The target is a WXG100 family type VII secretion target from Nocardia.

Target sequence: MSTPNFNYGQSEIKAFNDAASGGVVHFDESAVRQAVGLYDKMINGLKGIRRNLTTLEDGSGFGGFDSGRQLQSGFSRKAADGIAVIDQLIDGAMQLQEAYLRAGGLFKEADKLNGDRIKIVGDLEAEDRKK

Starting binder: DNFDFAFFGPSKYFIALLIAVRLLKNFLKMAKTGDAKDLVDEIDDILDEYDDVLSKKVKKDLKKLKKLVKKAKDDDDADKIFDQLLKVIKDLLN

Here is the predicted structure of the unmutated complex.
Amino acid sequence: MSTPNFNYGQSEIKAFNDAASGGVVHFDESAVRQAVGLYDKMINGLKGIRRNLTTLEDGSGFGGFDSGRQLQSGFSRKAADGIAVIDQLIDGAMQLQEAYLRAGGLFKEADKLNGDRIKIVGDLEAEDRKK
Amino acid sequence: DNFDFAFFGPSKYFIALLIAVRLLKNFLKMAKTGDAKDLVDEIDDILDEYDDVLSKKVKKDLKKLKKLVKKAKDDDDADKIFDQLLKVIKDLLN
């Protein structure tokens, strides 16, 4: 049975994207590119965390806790839940990048990013379901 | 300062994601090394650095996370720690 997505502000993110797409909001292109770049750094951090959580699922990469056999086992069982949360955070961050790009008038870049996001999120969800 | 975030709070959203990444990275480090000190210190740093931005709810969540980390002994504690960490992240974004 699938678990419902948690509320990470997706309605608010969609509203921002819709307003930007409709031309209701406009930001300076330089500020937009700076914001997108900062979200790129966060997305890269999230991807790194995701790789480490995938390692925990495989049972490799843990070491050294004094209580760590039991604690490590608990973390391994929870890794899939964390990966799902992280995938949703990546999706939300990319939707914000799209909205910023549209607010800056960078519509072709926003459309390309939206296509990339749909493929990336779809690939992540397919990977999660195989496990 | 030529960038207006007033209606959507995008800088607030960035700060929330930054805190989430900081917590998750230190959590994973603790899981790999068995040393909880860096995660406890990071929670304290976040509470101090972001006092003006964090809601009372998130501050309470962070303090509860800190307590759980310091007392962790078994798989039930591990589940509580990770659930509480995810709750902090979710409440940061609300």
């Amino acid at each position: 049975m699938s678990t419902p997505n948690f509320n990470y502000g997706q309605s608010e993110i969609k509203a921002f994207n819709d307003a930007a797409s409709g031309g209701v909001v406009h930001f300076d292109e330089s500020a937009v590119r700076q914001a997108v770049g900062l979200y790129d750094k966060m997305i890269n951090g999230l991807k790194g965390i995701r790789r480490n959580l995938t390692t925990l699922e495989d049972g490799s990469g843990f070491g050294g806790f004094d209580s760590g056999r039991q604690l490590q086992s608990g973390f391994s069982r929870k890794a899939a839940d964390g990966i799902a949360v992280i995938d949703q955070l990546i999706d939300g961050a990319m939707q914000l990048q799209e909205a910023y790009l549209r607010a800056g008038g960078l519509f072709k870049e926003a459309d390309k990013l939206n296509g990339d996001r749909i493929k990336i999120v779809g690939d992540l969800e397919a990977e999660d379901r195989k496990k | 300062d030529n960038f207006d975030f007033a209606f959507f709070g995008p800088s607030k959203y960035f700060i929330a994601l930054l805190i989430a990444v900081r917590l998750l990275k230190n959590f994973l480090k603790m899981a790999k090394t068995g040393d909880a000190k860096d995660l406890v210190d990071e929670i304290d740093d976040i509470l101090d650095e972001y006092d003006d931005v964090l809601s009372k709810k998130v501050k309470k969540d962070l303090k509860k996370l800190k307590k759980l980390v310091k007392k962790a002994k078994d798989d039930d504690d591990a589940d509580k720690i990770f659930d509480q960490l995810l709750k902090v992240i979710k409440d940061l974004l609300n």

All structures and binding effects here are computed, and only experiments could confirm them.

## Variant 1

The starting binder is the first template and receives N26Q/L86M. Asn26 in helix 1 has no stable target contact, while Leu86 in helix 4 rests on target Val85. The pair is predicted to be neutral and is not kept. Gln26 stays free and Met86 also meets Val85, which apparently accepts either flexible hydrophobe.

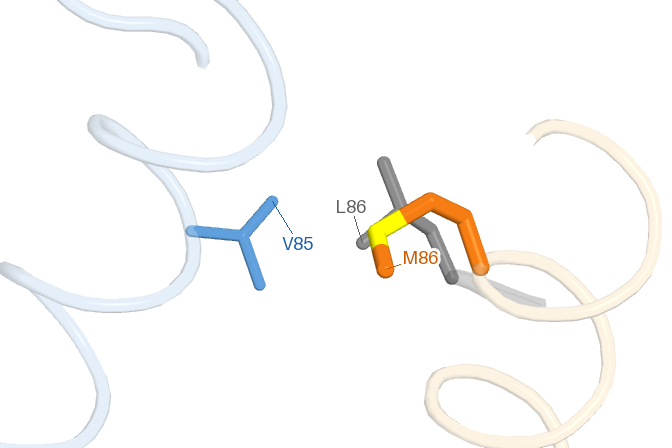
L86M beside target Val85, with the old side chain gray, the new one orange and target residues blue. Only one of the repeated predictions is pictured each time, with dashes for its possible hydrogen bonds; the description keeps to bonds found in a majority of the models.

## Variant 2

A6Q/V21I/A31V changes a free loop residue and two in helix 1: Val21, against target Leu46, and Ala31, against target Phe62. The swaps are predicted to strengthen binding, and this becomes the template. Gln6 and Val31 make no lasting contact, but Ile21 spans target Met42, Leu46 and Ile49. Fuller hydrophobic packing may help, though no swap is tested alone.

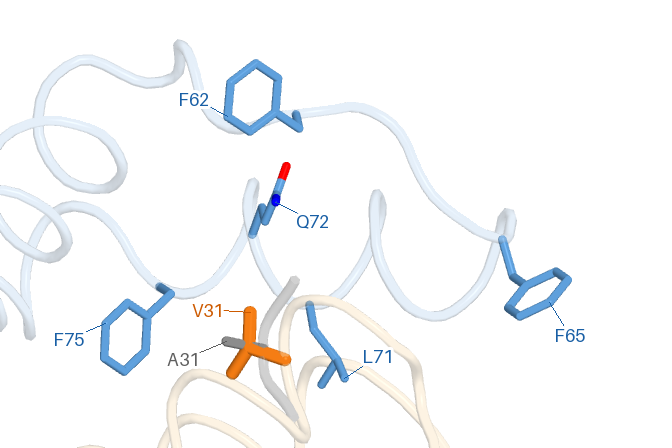
A31V near target Phe62, Phe65, Leu71, Gln72 and Phe75.

## Variant 3

In L17Q/A78V, helix 1 gives up a leucine touching target Tyr39, Met42 and Leu89, and helix 4 an alanine without steady contacts. The result is predicted to be deleterious. Val78 reaches target Phe65 and Leu71, while Gln17 keeps Met42 and hydrogen-bonds to the Leu89 backbone. One bond may not repay burying an amide among hydrophobes.

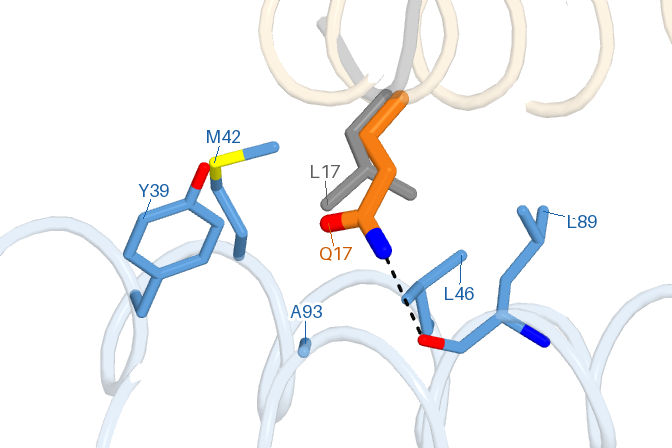
L17Q among target Tyr39, Met42, Leu46, Leu89 and Ala93.

## Variant 4

Next is P10K/Y13D/D75N. In helix 1, Pro10 touches target Phe16 and Leu96, and Tyr13 contacts target Tyr8, Ile13, Gly92, Ala93, Leu96 and the Leu89 backbone. Asp75 in helix 4 meets target Leu71. The combination is predicted to be severely damaging. No reliable pose emerges, plausibly because two charges land on a largely nonpolar surface.

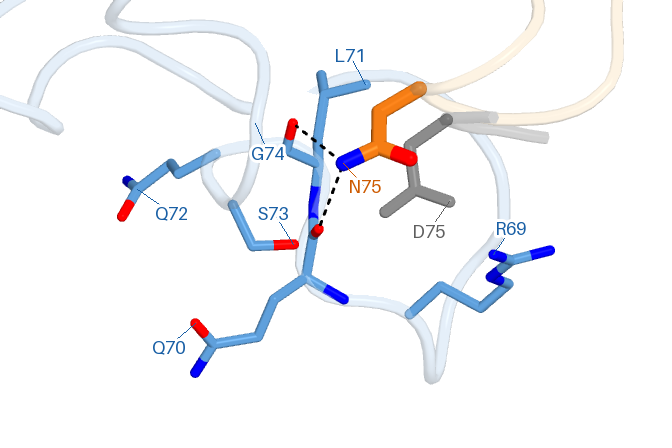
D75N beside the target stretch from Arg69 to Gly74.

## Variant 5

Y13F/F14H/L28S alters helix 1 at Tyr13, at Phe14, which covers target Leu38, Tyr39 and Met42, and at Leu28, which meets target Ile49 and Asn52. The swaps are predicted to be tolerated, leaving the template unchanged. Phe13 retains most ring contacts, suggesting the hydroxyl is dispensable. His14 trades packing for a hydrogen bond to Tyr39, and Ser28 keeps only Asn52.

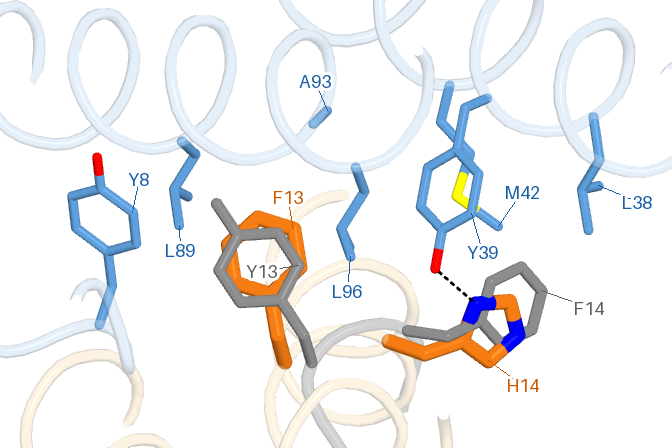
Y13F/F14H with target Tyr8, Leu38, Tyr39, Met42, Leu89, Ala93 and Leu96.

## Variant 6

K25Y/K90I replaces lysines lying against target Ile49 (from helix 1) and Phe6 (from helix 4). Binding is predicted to weaken. Tyr25 only grazes Ile49, while Ile90 still meets Phe6. Lysine's flexible chain may suit these sites better, but the contacts explain little.

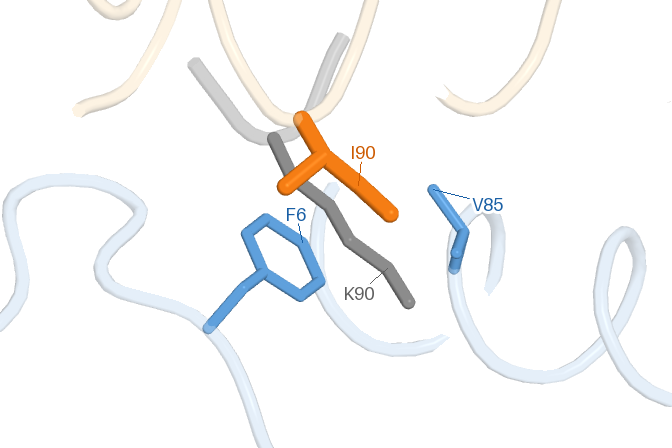
K90I near target Phe6 and Val85.

## Variant 7

I21V/D74S/L93Q involves Ile21 on its hydrophobic patch, the free loop residue Asp74, and helix 4's Leu93, which contacts target Phe6 and Tyr8. This variant is predicted to destabilize the complex. Val21 loses target Met42, Ser74 brushes target Phe65, and Gln93 leaves both rings for target Asn7. Losing that aromatic packing is a likely cost.

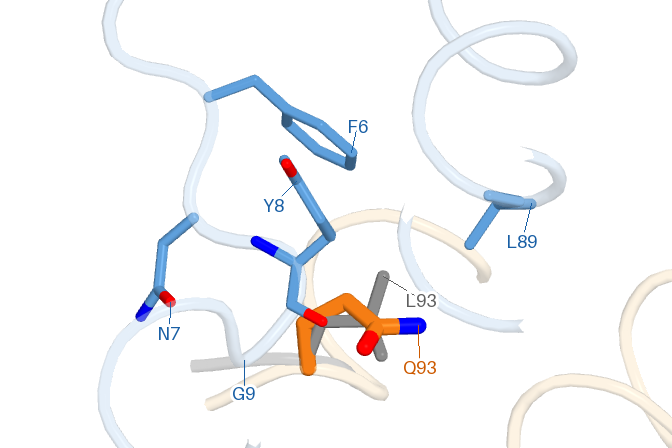
L93Q with target Phe6, Asn7, Tyr8, Gly9 and Leu89.

## Variant 8

L28F/V31I/L93Q enlarges Leu28, on target Ile49 and Asn52, and the unengaged Val31, and again removes Leu93 from target Phe6 and Tyr8. The set is predicted to be damaging. Phe28 adds target Leu53 and Leu56, and Ile31 reaches target Phe62, but Gln93 has no steady partner. Suspicion falls on L93Q, shared with variant 7, though it is never isolated.

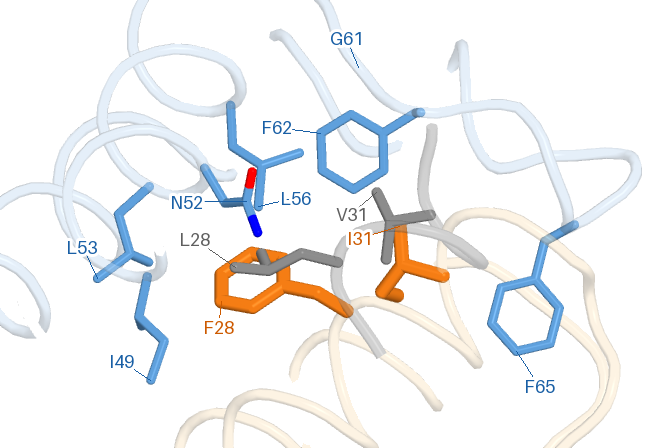
V31I/L28F with target Ile49, Asn52, Leu53, Leu56, Phe62 and Phe65.

## Variant 9

A20D/A78E replaces Ala20 of helix 1, which skims target Leu89, and Ala78, which lacks a stable contact. The pair is predicted to be strongly deleterious. The binder has no dependable placement, perhaps because carboxylates facing hydrophobic surface lose water without gaining partners.

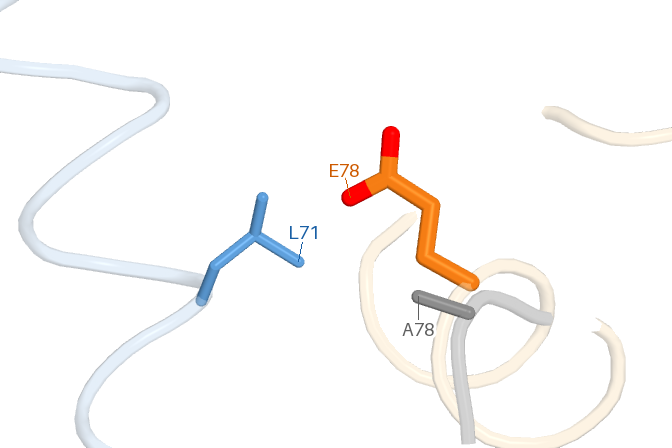
A78E near target Leu71.

## Variant 10

Neither loop residue Phe5 nor helix 1's Val31 steadily touches the template's partner, and F5Y/V31S changes both. The effect on binding is predicted to be neutral, so the template stays. Tyr5 remains free, Ser31 meets target Phe62, and binder Phe7 picks up target Ala35. Position 31 apparently need not be hydrophobic.

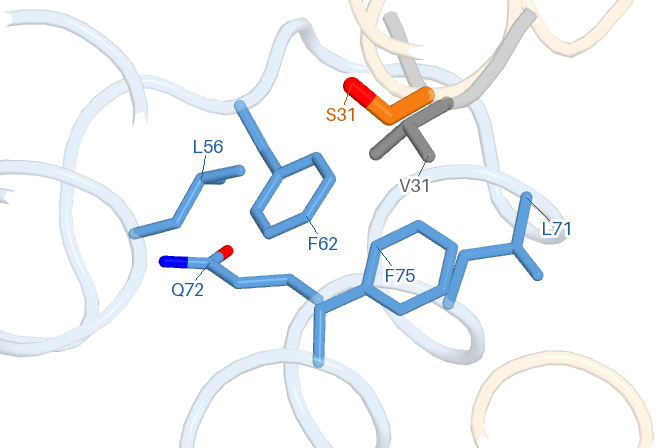
V31S among target Leu56, Phe62, Leu71, Gln72 and Phe75.

## Variant 11

L24D/V31P/D79P affects Leu24 in helix 1, against target Ile49 and Ile86, the unengaged Val31, and Asp79 in helix 4, against target Lys78. The swaps are predicted to destabilize the complex greatly. The binder docks differently, with Asp24 hydrogen-bonding to target Tyr39 and Tyr100 and neither proline engaged. Charge on the hydrophobic face and prolines within helices could each be responsible.

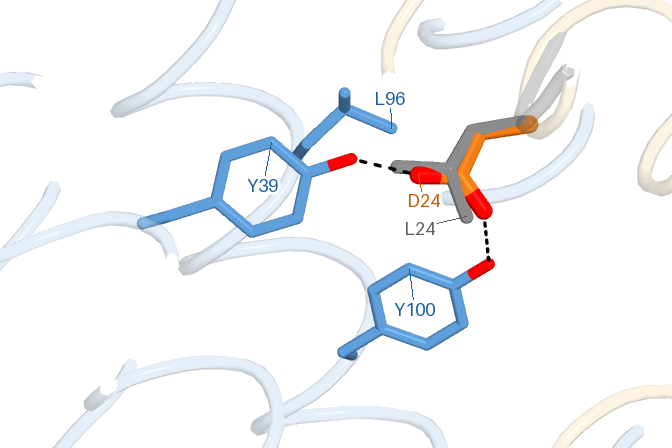
L24D with target Tyr39, Leu96 and Tyr100, the old binder overlaid on the new pose.

## Variant 12

D75E/L93F changes helix 4 at Asp75, on target Leu71, and Leu93, on target Phe6 and Tyr8. The pair is predicted to be advantageous and becomes the template. Glu75 moves to target Gln70, Phe93 contacts target Tyr8 and Leu89, and binder Val31 gains target Phe75, although binder Tyr13 sheds some contacts. The larger ring may fill its nonpolar site better, but the swaps share the credit.

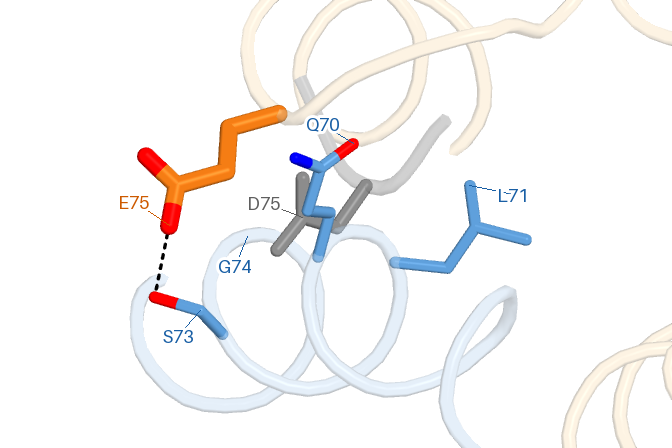
D75E beside target Gln70, Leu71, Ser73 and Gly74.

## Variant 13

Y13R/F93L replaces Tyr13, now on target Gly9 and Leu96, and Phe93, on target Tyr8 and Leu89. Binding is predicted to weaken sharply. Arg13 keeps only Leu96 and Leu93 only Tyr8, while binder Glu75 gains a salt bridge to target Arg77. Since earlier templates carry Leu93, the charge at 13 is the likelier main cause.

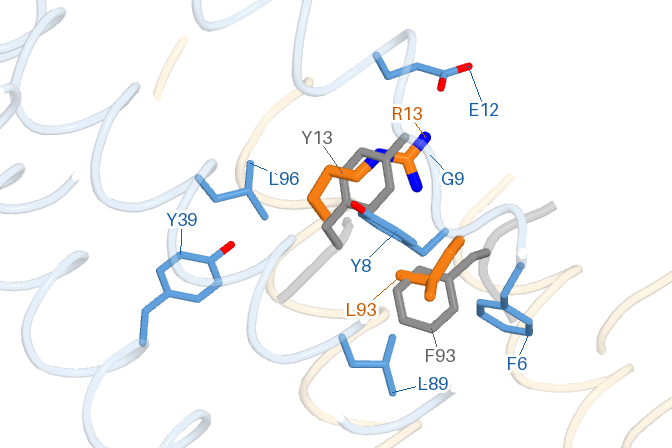
Y13R/F93L with target Phe6, Tyr8, Gly9, Glu12, Tyr39, Leu89 and Leu96.

## Variant 14

L17Q/L24Y exchanges two helix 1 leucines, the first on target Tyr39, Met42, Leu46 and Leu89, the second on target Ile49. The result is predicted to be highly damaging. Tyr24 adds target Leu53, Ile86 and a hydrogen bond to the Gly82 backbone, but Gln17 retains only Met42. As in variant 3, glutamine seems poorly suited, and the bulky tyrosine may also contribute.

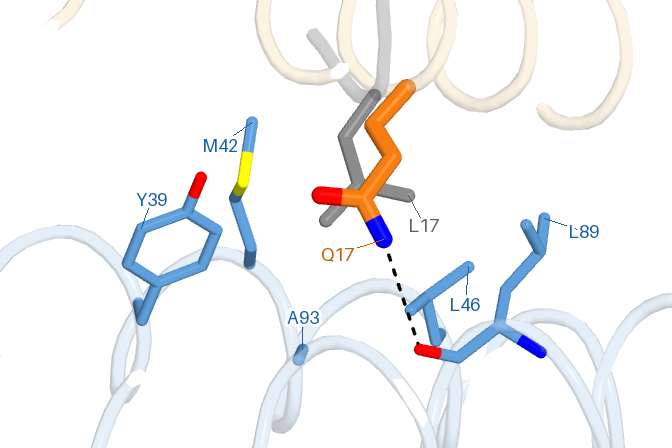
L17Q facing target Tyr39, Met42, Leu46, Leu89 and Ala93.

## Variant 15

F5W/T33Y enlarges loop residue Phe5 and helix 1's Thr33, neither in steady contact with the target. Both together are predicted to be tolerated, and are not carried forward. Trp5 just reaches target Glu12 and Tyr33 target Gly64, probably too lightly to matter.

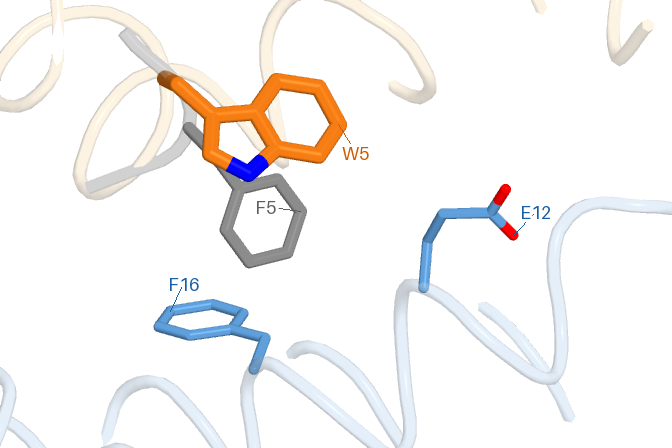
F5W near target Glu12 and Phe16.

## Variant 16

I21V/E75R shortens Ile21, on target Met42, Leu46 and Ile49, and reverses the charge of Glu75, on target Gln70. The net effect is predicted to be neutral, and the template stands. Val21 loses Met42, while Arg75 lies along a target loop, hydrogen-bonding to the backbone of Phe62 and Phe65. These changes may cancel, or both may be minor.

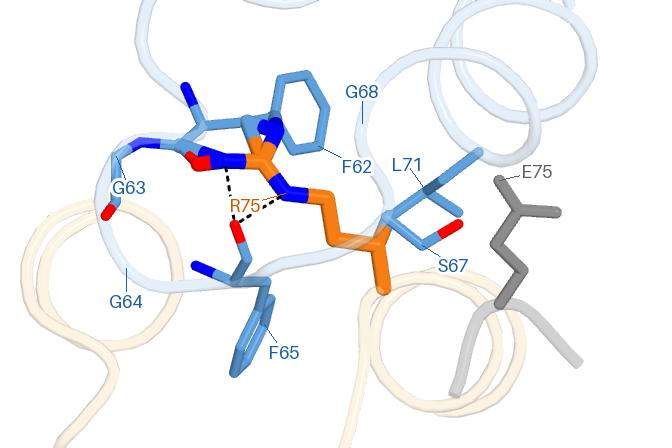
E75R with target Phe62, Phe65, Ser67 and Leu71, the old binder overlaid on the new pose.

## Variant 17

S11E/D79M replaces the free Ser11 in helix 1 and Asp79, which lightly touches target Gly74 and Lys78. The pair is predicted to stabilize the complex, giving a new template. Glu11 stays free, while Met79 lies against target Gly74, Arg77 and Lys78, plausibly using the nonpolar stems of the basic residues. Binder Tyr13 also gains target Tyr8, Tyr39 and a hydrogen bond to the Ala93 backbone.

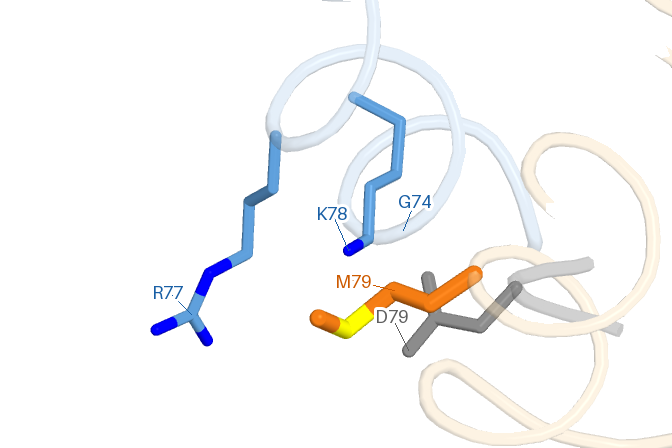
D79M against target Gly74, Arg77 and Lys78.

## Variant 18

In P10A/L18R/A78E, Pro10 starts out grazing target Tyr39 and Tyr100, helix 1's Leu18 touches target Met42, and Ala78 sits against target Leu71, Gly74 and Phe75. The trio is predicted to be deleterious. The pose shifts: the Ala10 backbone hydrogen-bonds to Tyr39, Arg18 keeps Met42, and Glu78 turns to target Phe65. Binder Met30 and Val31 lose Phe75, suggesting glutamate fits poorly in alanine's space.

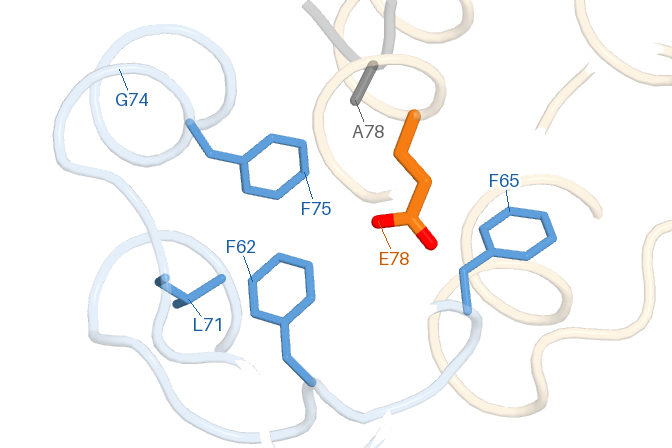
A78E among target Phe62, Phe65, Leu71, Gly74 and Phe75.

## Variant 19

L17V/M30F/N94T changes Leu17, on target Tyr39, Met42, Leu46 and Leu89, helix 1's Met30, on target Phe75, and terminal Asn94, which skims target Asn7. The swaps are predicted to be neutral and are not kept. Val17 holds Met42 and Leu46, Phe30 keeps Phe75, and Thr94 is free. Nonpolar character seems to matter more than size at 17.

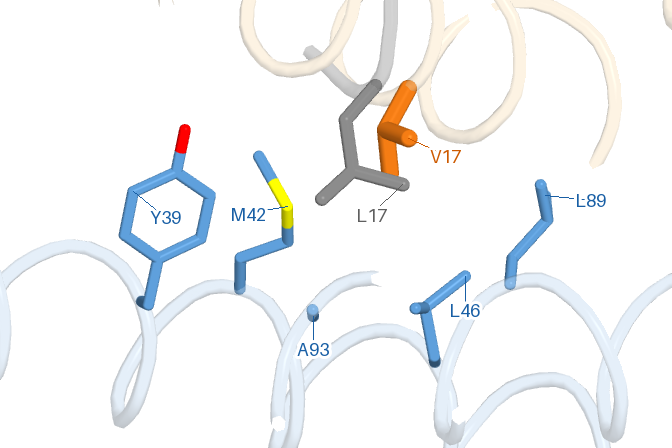
L17V with target Tyr39, Met42, Leu46, Leu89 and Ala93.

## What the predictions favor

The best design is variant 17, which carries A6Q/S11E/V21I/A31V/D75E/D79M/L93F and is predicted to bind far more strongly than the start.

Final binder: DNFDFQFFGPEKYFIALLIAIRLLKNFLKMVKTGDAKDLVDEIDDILDEYDDVLSKKVKKDLKKLKKLVKKAKDEDDAMKIFDQLLKVIKDLFN

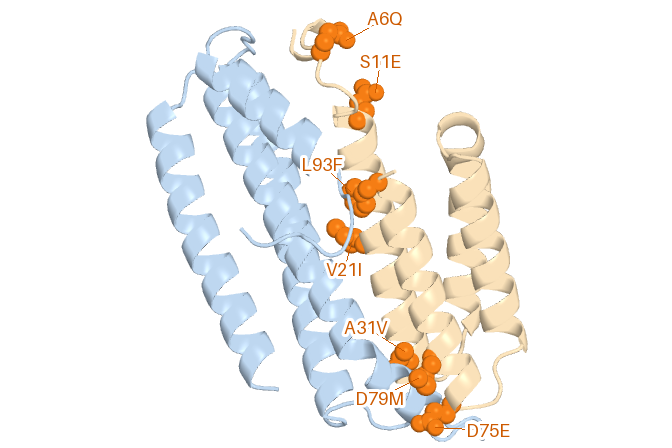
The final complex, with the target pale blue, the binder pale orange and side chains that differ from the start as orange spheres.

The predictions favor a mostly hydrophobic face formed by helices 1 and 4. Helix 1 does best with an aromatic at 13 near target Leu96, and aliphatic residues at 17, 21 and 24 along target Met42, Leu46 and Ile49. In helix 4, the favored choices are alanine at 78, methionine at 79 against target Arg77 and Lys78, and phenylalanine at 93 beside target Tyr8 and Leu89. Binder Phe27 and Phe82 cover target Phe75, and binder Asp83 pairs with target Lys78, though these three are never varied.

Positions 5, 26 and 33 appear permissive. The swaps to avoid, all judged in combination with others, are charges at 13, 20, 24 or 78, glutamine at 17 or 93, and prolines at helical positions 31 and 79.